Minibinder variants against the glycine cleavage system H protein

Our target was the bacterial glycine cleavage system H protein: MKFTDSHEWIEIESNQTGIVGVSIFAQKELGDVVYVELPTIGKQVNEGQEVAVLESTKAAADVYSPVSGTIIAVNEMLNKAPELINQSPEKDGWIFKIGLSNPAELDLLMDSTEYQAMLNGA

We started from this 71-residue minibinder: QEAVFPELEAFLRAHGFPEEAVQALRRFRAGSDAGRDRLREIRIRYKPRLSPADKIRMIMLWQQSLRVRRQ

Folding the sequences together gives this model.
């Protein structure tokens, strides 16, 4: 699992496909998620581009893509149960899947140790 | 914040990145996707030379620069 400084995670599934969500830290900071604006399947995005919006009782937050690629799937369960992001942020609360256009971008993300070090120094 | 670009430039110089990296960053700031791509290649090559703390700082500065450039 790799992380961004804006608290997105990516996990490689297969065939240059990544699954993207937000970290446990991110959902704790955001609060209870009540709505998710999911991206359109087929959209091409660049590394760091806004892809989705999470709306909580406290605030709205953009979800940025950790990598460049094409949106190939979205978690449609979030339309009915946005609280999955709070309950299972790093498993069932995944937001979208992306087909990687540049796998080398993964090498420039944080691993779990680096991400925890960032959280402890922030 | 536009201050991220001077900070990242200073970081690159302080850690022995080639001037090509600074030029690539400047092209990226000016809107060049080729500048972004070239800087990525150089960052991958120089990543093993950085301490863990410096690696985290480079990642944070880079991701902040992406947000300032927002596309």
């Amino acid at each position: 699992m790799k992380f961004t400084d804006s608290h997105e995670w990516i996990e490689i599934e297969s065939n240059q496909t990544g699954i993207v969500g937000v970290s446990i830290f991110a959902q704790k900071e955001l609060g209870d998620v009540v709505y998710v604006e999911l991206p359109t399947i087929g959209k091409q995005v660049n590394e760091g581009q806004e892809v989705a919006v999470l709306e909580s009782t406290k605030a709205a937050a953009d979800v940025y893509s950790p990598v460049s690629g094409t949106i190939i799937a979205v978690n449609e369960m979030l339309n009915k149960a946005p609280e999955l992001i709070n309950q299972s942020p790093e498993k069932d609360g995944w937001i979208f899947k992306i087909g990687l256009s540049n796998p080398a971008e993964l090498d420039l993300l944080m691993d779990s140790t680096e991400y925890q070090a960032m959280l402890n120094g922030a | 914040q536009e201050a991220v670009f001077p900070e990242l430039e200073a970081f690159l110089r302080a850690h022995g990145f080639p001037e090509e990296a600074v030029q690539a960053l400047r092209r990226f700031r000016a809107g060049s996707d080729a500048g972004r791509d070239r800087l990525r290649e150089i960052r991958i090559r120089y990543k093993p030379r950085l301490s863990p703390a410096d690696k985290i700082r480079m990642i944070m500065l880079w991701q902040q620069s992406l947000r300032v450039r927002r596309q």

Every structure and binding change described here was predicted by computer, not measured.

We began with Arg69Ala and Arg70Asn, in the binder's fourth helix. Neither arginine had contacts we could assign, because the starting design could not be placed reliably on the target. This variant gave a large gain in predicted affinity. Asn70 hydrogen-bonded to the backbone of target Gly48, while Ala69 made no lasting contact. A short amide may suit that loop, although either mutation could have contributed. We kept both, and this design became the reference, the best so far, on which new variants were built and against which they were judged.

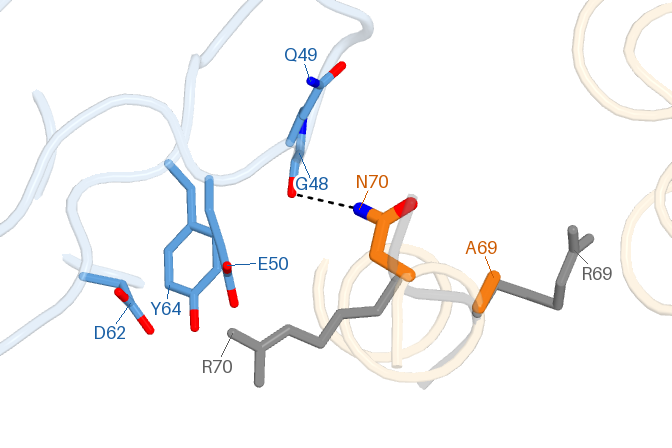
Arg69Ala and Arg70Asn near target Gly48, Gln49 and Tyr64, with old side chains in gray, new ones in orange and target residues in blue. In every panel, a dashed line is a polar contact in that particular model; a bond that most other predictions lack is treated as absent in the text.

The second step paired Met60Tyr with Gln63Asn. Met60 had rested against target Met118, and Gln63 against target Thr4 and Asp5, with a hydrogen bond to the Asp5 backbone. Following these mutations, the modelled complex showed severely impaired binding. The binder no longer had a dependable placement. Perhaps the ring was too bulky, or the shorter amide could not reach the backbone.

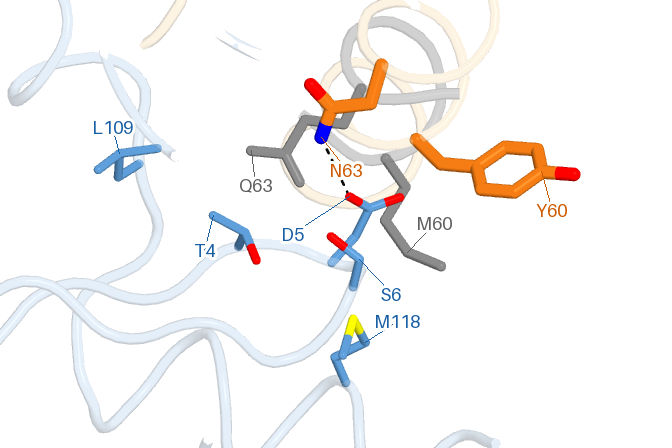
Met60Tyr and Gln63Asn, with target Thr4, Asp5 and Met118.

Next came Leu66Tyr, at a fourth-helix leucine that lay against target Glu47 and Gly48. Here the prediction was that the variant bound far worse. No trustworthy arrangement of the complex emerged, possibly because a large, rigid ring fitted poorly so close to the loop.

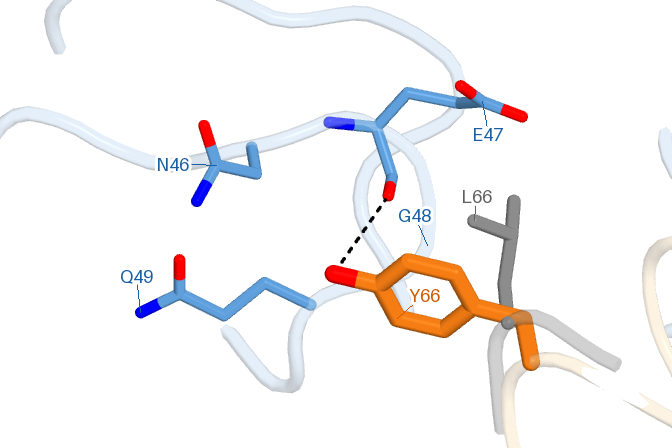
Leu66Tyr beside the target loop from Asn46 to Gln49.

Step four combined Gln1Ser, at the binder's amino terminus, with Pro6Asp in its first helix. Neither original residue touched the target consistently. On this prediction, the pair would make binding weaker. The replacements made no steady contacts either, so the interface offered no explanation.

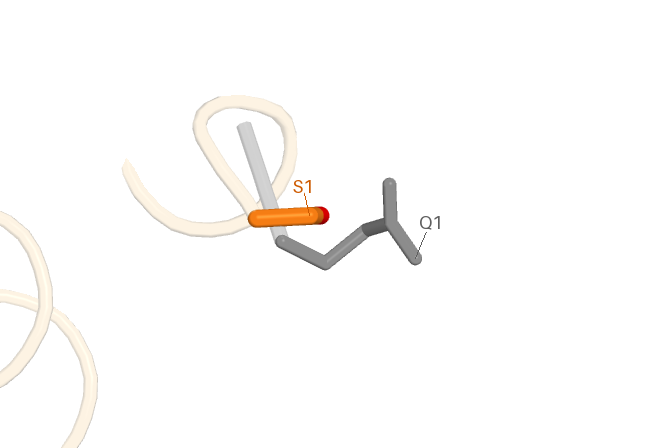
Gln1Ser, with no target residue near enough to draw.

We returned to the fourth helix with Trp62Tyr, where the tryptophan only grazed target Glu47. Assessed against the target, this variant showed a loss in computed affinity. Yet Tyr62 both packed against Glu47 and hydrogen-bonded to it. An exposed hydrogen bond competes with water, and this one may not have repaid the loss of the larger ring.

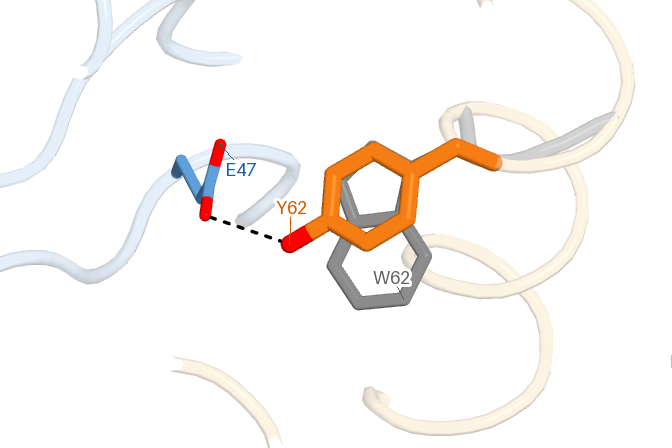
Trp62Tyr next to target Glu47.

The sixth step was Gln63Arg with Asn70Ser. Both old amides bonded to the target's backbone, Gln63 at Asp5 and Asn70 at Gly48. After the two mutations, predicted binding was greatly impaired. The binder could not be positioned with confidence. Backbone hydrogen bonds demand a particular reach, so lengthening one side chain or shortening the other could have been responsible.

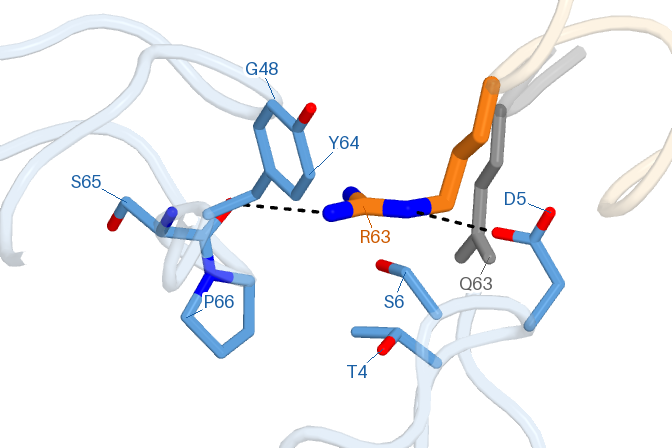
Gln63Arg, with target Thr4, Asp5, Ser6 and Tyr64.

Then came Met60Asn alone, replacing the methionine that leaned on target Met118. This variant was expected to bind worse. Asn60 only brushed target Asp5 and Met118, which suggested that the site favored a flexible, nonpolar chain long enough to meet the target's methionine.

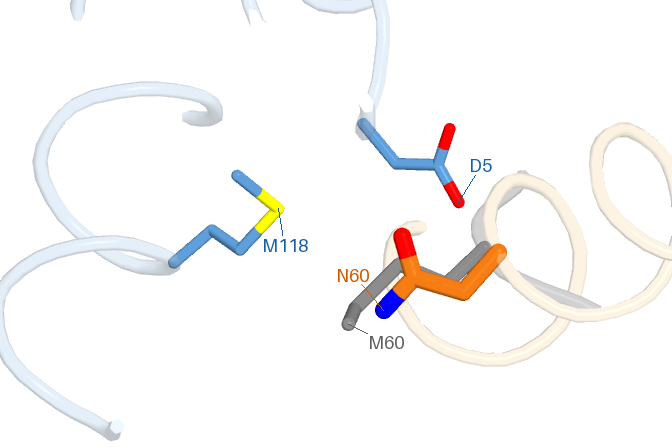
Met60Asn, with target Asp5 and Met118.

Step eight joined Arg67Lys to Asn70Leu. Arg67 formed a salt bridge with target Asp5 and lay against target Tyr64, while Asn70 held the backbone of target Gly48. By the calculation, these mutations would make binding much weaker. Lys67 preserved both of the arginine's contacts, but Leu70 gave up the hydrogen bond and sat against target Gln49. Binder Leu66 also lost target Gly48, though binder Arg40 and Ile44 picked up target Asn102 and Ala104, respectively. A looser hold on the Gly48 loop was a plausible cause, but a cost from the lysine could not be excluded.

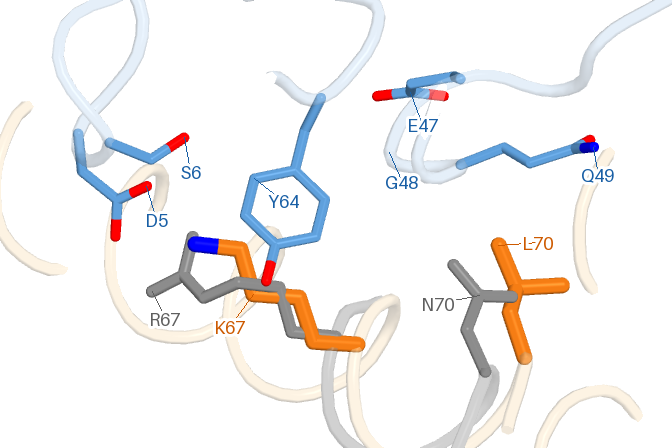
Arg67Lys and Asn70Leu, with target Asp5, Gly48, Gln49 and Tyr64.

In step nine, Arg45Glu reversed the charge of a third-helix residue that had no regular partner on the target. The variant registered a gain in predicted affinity and became the reference. Glu45 had no regular partner either, so contacts did not account for the gain. One possibility was less repulsion within the arginine-rich binder itself.

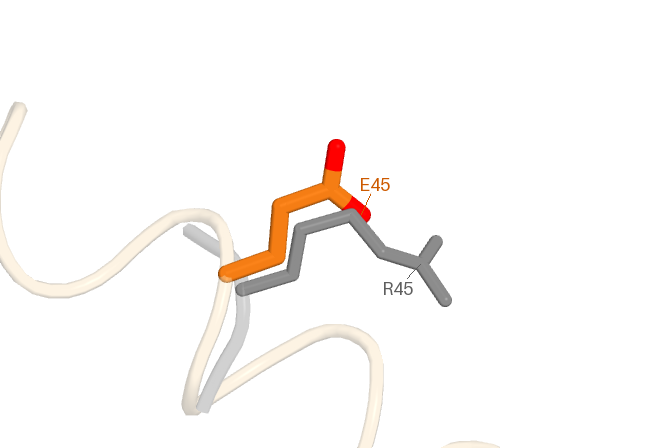
Arg45Glu, with no target residue within drawing distance.

Leu66Lys then revisited the leucine that packed against target Glu47 and Gly48. With this mutation, the complex showed sharply reduced binding in the model. No reliable binding position remained, even though lysine might in principle have paired with Glu47. Together with the tyrosine result, this pointed to a preference for a medium-sized aliphatic side chain.

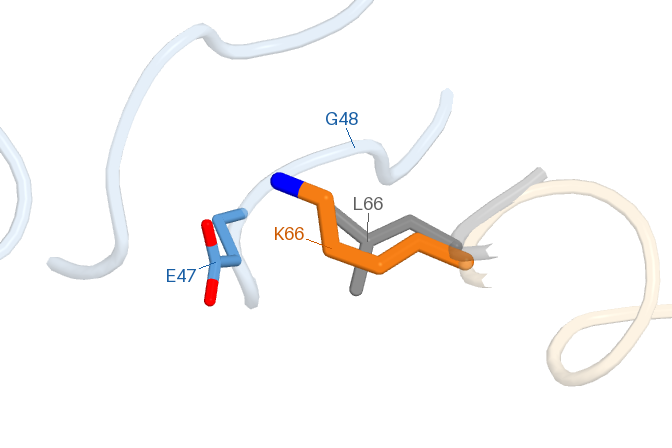
Leu66Lys, laid onto the earlier design's pose, with target Glu47 and Gly48.

Step eleven brought Ile56Tyr and Gln63Leu into the fourth helix. Ile56 sat against target Glu114 and Met118, and Gln63 engaged target Thr4 and Asp5. This variant was predicted to bind far worse, and its placement became uncertain. A leucine side chain cannot make glutamine's hydrogen bond, and tyrosine may have crowded the target helix, but the two effects could not be separated.

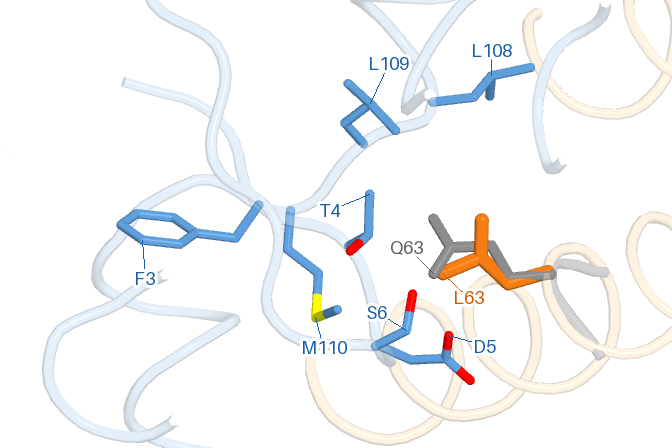
Gln63Leu, superimposed on the earlier design's pose, with target Thr4, Asp5 and Leu108.

Next, Ile59Val trimmed one carbon from a fourth-helix residue that touched target Leu108 and Met110. On this prediction, the mutation would make binding stronger, and we carried it into the reference. Val59 retained the Met110 contact, and binder Ile56 now reached that methionine too. The smaller branched side chain may have let the helix settle more comfortably on this hydrophobic patch.

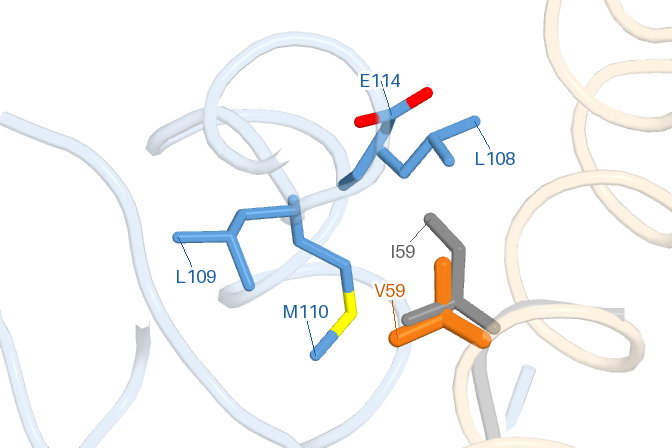
Ile59Val, with target Leu108, Leu109 and Met110.

Step thirteen combined Gln1Ser with Arg43Leu. Gln1 had no stable contact, while Arg43, in the third helix, lay on target Leu108. The variant showed a gain in modelled affinity, and both mutations joined the reference. Leu43 stayed on Leu108, binder Ile44 gained target Asp107, and binder Val59 shifted from target Met110 to Leu108 and Leu109. Binder Ile56 also left Met110, and binder Gln63 stopped packing against target Asp5. Leucine probably made a better neighbor for leucine than a charged residue did, although this step did not isolate it.

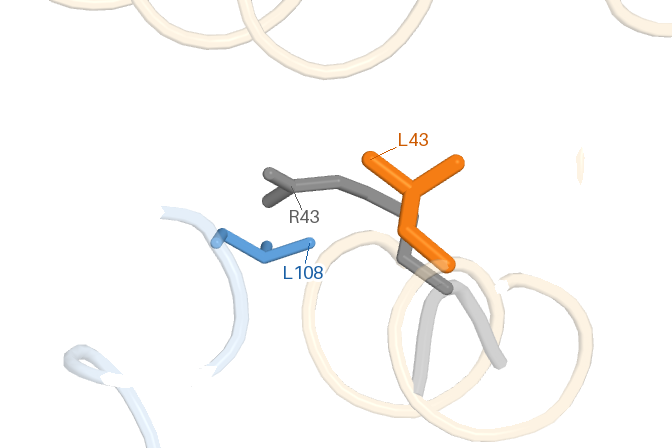
Arg43Leu beside target Leu108.

We moved along the third helix to Arg36Tyr, where the arginine just skimmed target Asn46. Following this mutation, computed binding was essentially unchanged, and the reference stood. Tyr36 hydrogen-bonded to target Glu47 and Glu105 and packed against the former, while binder Arg67 gained target Gly48. However, binder Arg40 lost its salt bridge to Glu105, so gains and losses may have cancelled.

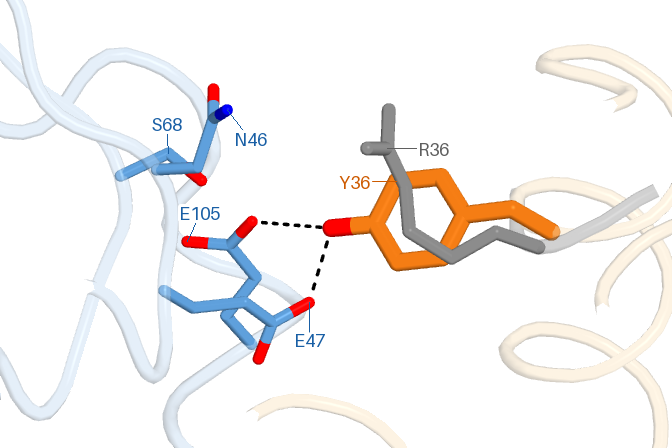
Arg36Tyr, with target Asn46, Glu47 and Glu105.

Step fifteen, Lys47Thr, replaced a third-helix lysine that hydrogen-bonded to the backbone of target Asp107. The variant was predicted to bind about the same, and we kept the lysine. Thr47 made only glancing contact with target Asp107 and Leu108. Binder Val59 lost target Leu109, and binder Gln64 lost its hydrogen bond to target Asp5. In apparent compensation, binder Lys55 formed a salt bridge with target Glu114, and binder Ile56 regained target Met110.

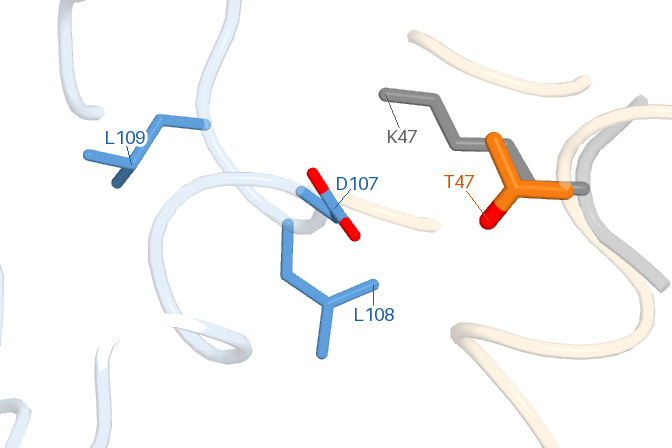
Lys47Thr, with target Asp107, Leu108 and Leu109.

Then came Arg36Ser with Arg67Asn. Arg36 scarcely reached target Asn46, whereas Arg67 paired with target Asp5 and rested on target Tyr64. According to the model, these mutations would weaken binding. Ser36 made no persistent contact, and Asn67 only grazed target Gly48 and Tyr64. The missing salt bridge seemed the likelier cause, and a new hydrogen bond from binder Trp62 to target Glu47 evidently did not make up the difference.

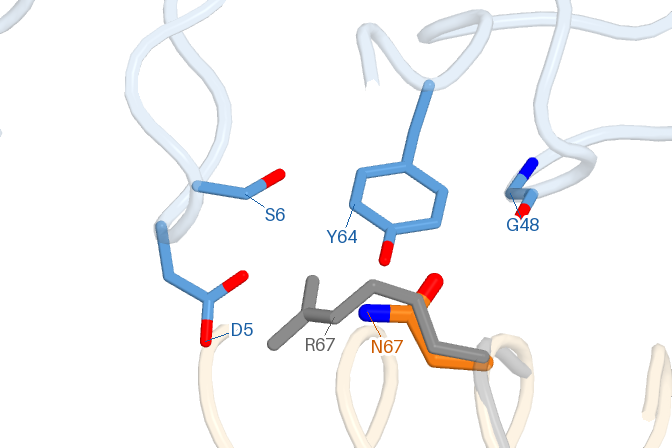
Arg67Asn, with target Asp5, Gly48 and Tyr64.

Step seventeen was Arg40Leu with Arg67Glu. From the third helix, Arg40 formed salt bridges with target Glu47 and Glu105 and packed against target Glu105 and Leu108, while Arg67 bridged to target Asp5. This variant suffered a large loss in predicted affinity. Leu40 kept the packing without the bridges, and Glu67 put a negative charge beside Asp5. Binder Val59 traded target Leu109 for Met110, and binder Trp62 again bonded to target Glu47. The loss probably reflected poorer charge matching at one or both positions.

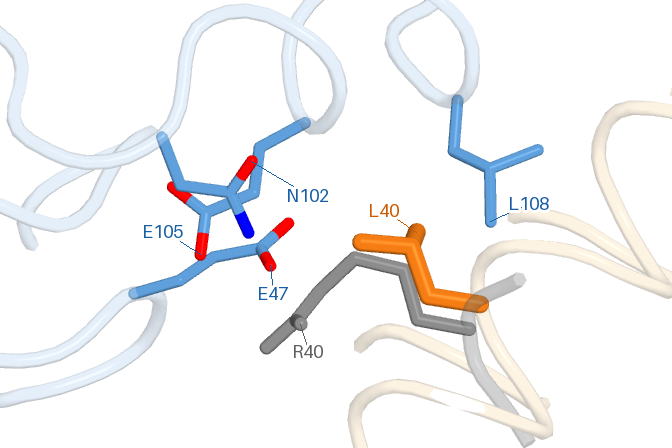
Arg40Leu, with target Glu47, Glu105 and Leu108.

Step eighteen paired Leu66Glu with Asn70Asp. In the reference, Leu66 lay against target Glu47, and Asn70 bonded to the backbone of target Glu47 and Gly48. Following these mutations, the modelled complex showed impaired binding. Glu66 still touched Glu47, now bringing like charges together, and Asp70 rested on target Gln49 without the backbone bonds. Binder Trp62 gained a hydrogen bond to Glu47, and binder Arg67 reached Gly48. Repulsion, the loss of the amide's hydrogen-bond donor, or both may have outweighed those additions.

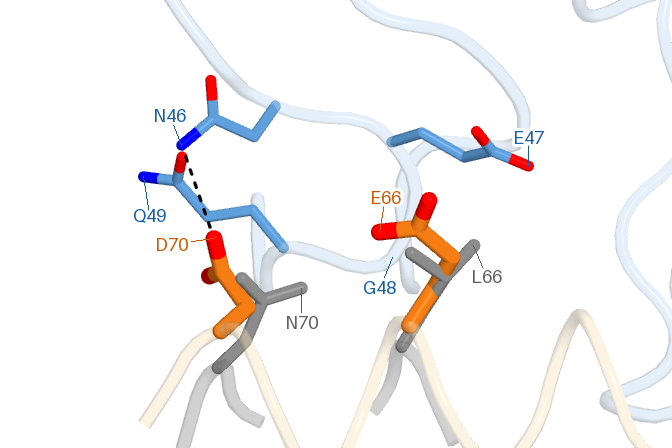
Leu66Glu and Asn70Asp, with target Glu47, Gly48 and Gln49.

The best design overall was therefore the reference from step thirteen, which was predicted to bind far better than the start, with a confidently modelled interface. It carried Gln1Ser, Arg43Leu, Arg45Glu, Ile59Val, Arg69Ala and Arg70Asn.

This was its sequence: SEAVFPELEAFLRAHGFPEEAVQALRRFRAGSDAGRDRLREILIEYKPRLSPADKIRMVMLWQQSLRVANQ

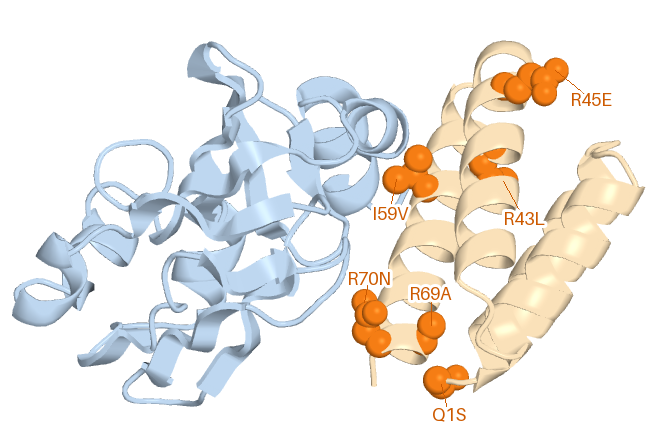
The whole final complex, with the target in pale blue, the binder in pale orange and side chains that differ from the start as orange spheres.

So what did this target want from a binder? The predictions favored an interface carried by the third and fourth helices, with a nonpolar center. Binder Leu43, Ile44, Val59 and Trp62 gathered around target Leu108, while binder Ile56 and Met60 covered target Met118. Single mutations supported valine over isoleucine at 59, methionine over asparagine at 60, tryptophan over tyrosine at 62, and leucine over tyrosine or lysine at 66, against target Glu47.

Around that center, the predictions favored positive charges facing the target's acids, with binder Arg40 at Glu47 and Glu105 and binder Arg67 at Asp5. They also favored amides able to reach the target's backbone, with binder Gln63 at Asp5 and Leu108 and binder Asn70 at Glu47 and Gly48. These four positions were only changed in paired mutations, so their individual shares remained uncertain. Binder positions 36 and 47 tolerated tyrosine and threonine, respectively, and glutamate was preferred to arginine at 45 without any steady contact.

The predictions argued against placing acids opposite target Asp5 or Glu47, introducing tyrosines along the fourth helix's contact face, and giving up the amides that held the backbone. Nor did an extra hydrogen bond guarantee better predicted binding when a large ring or a salt bridge was surrendered along with it.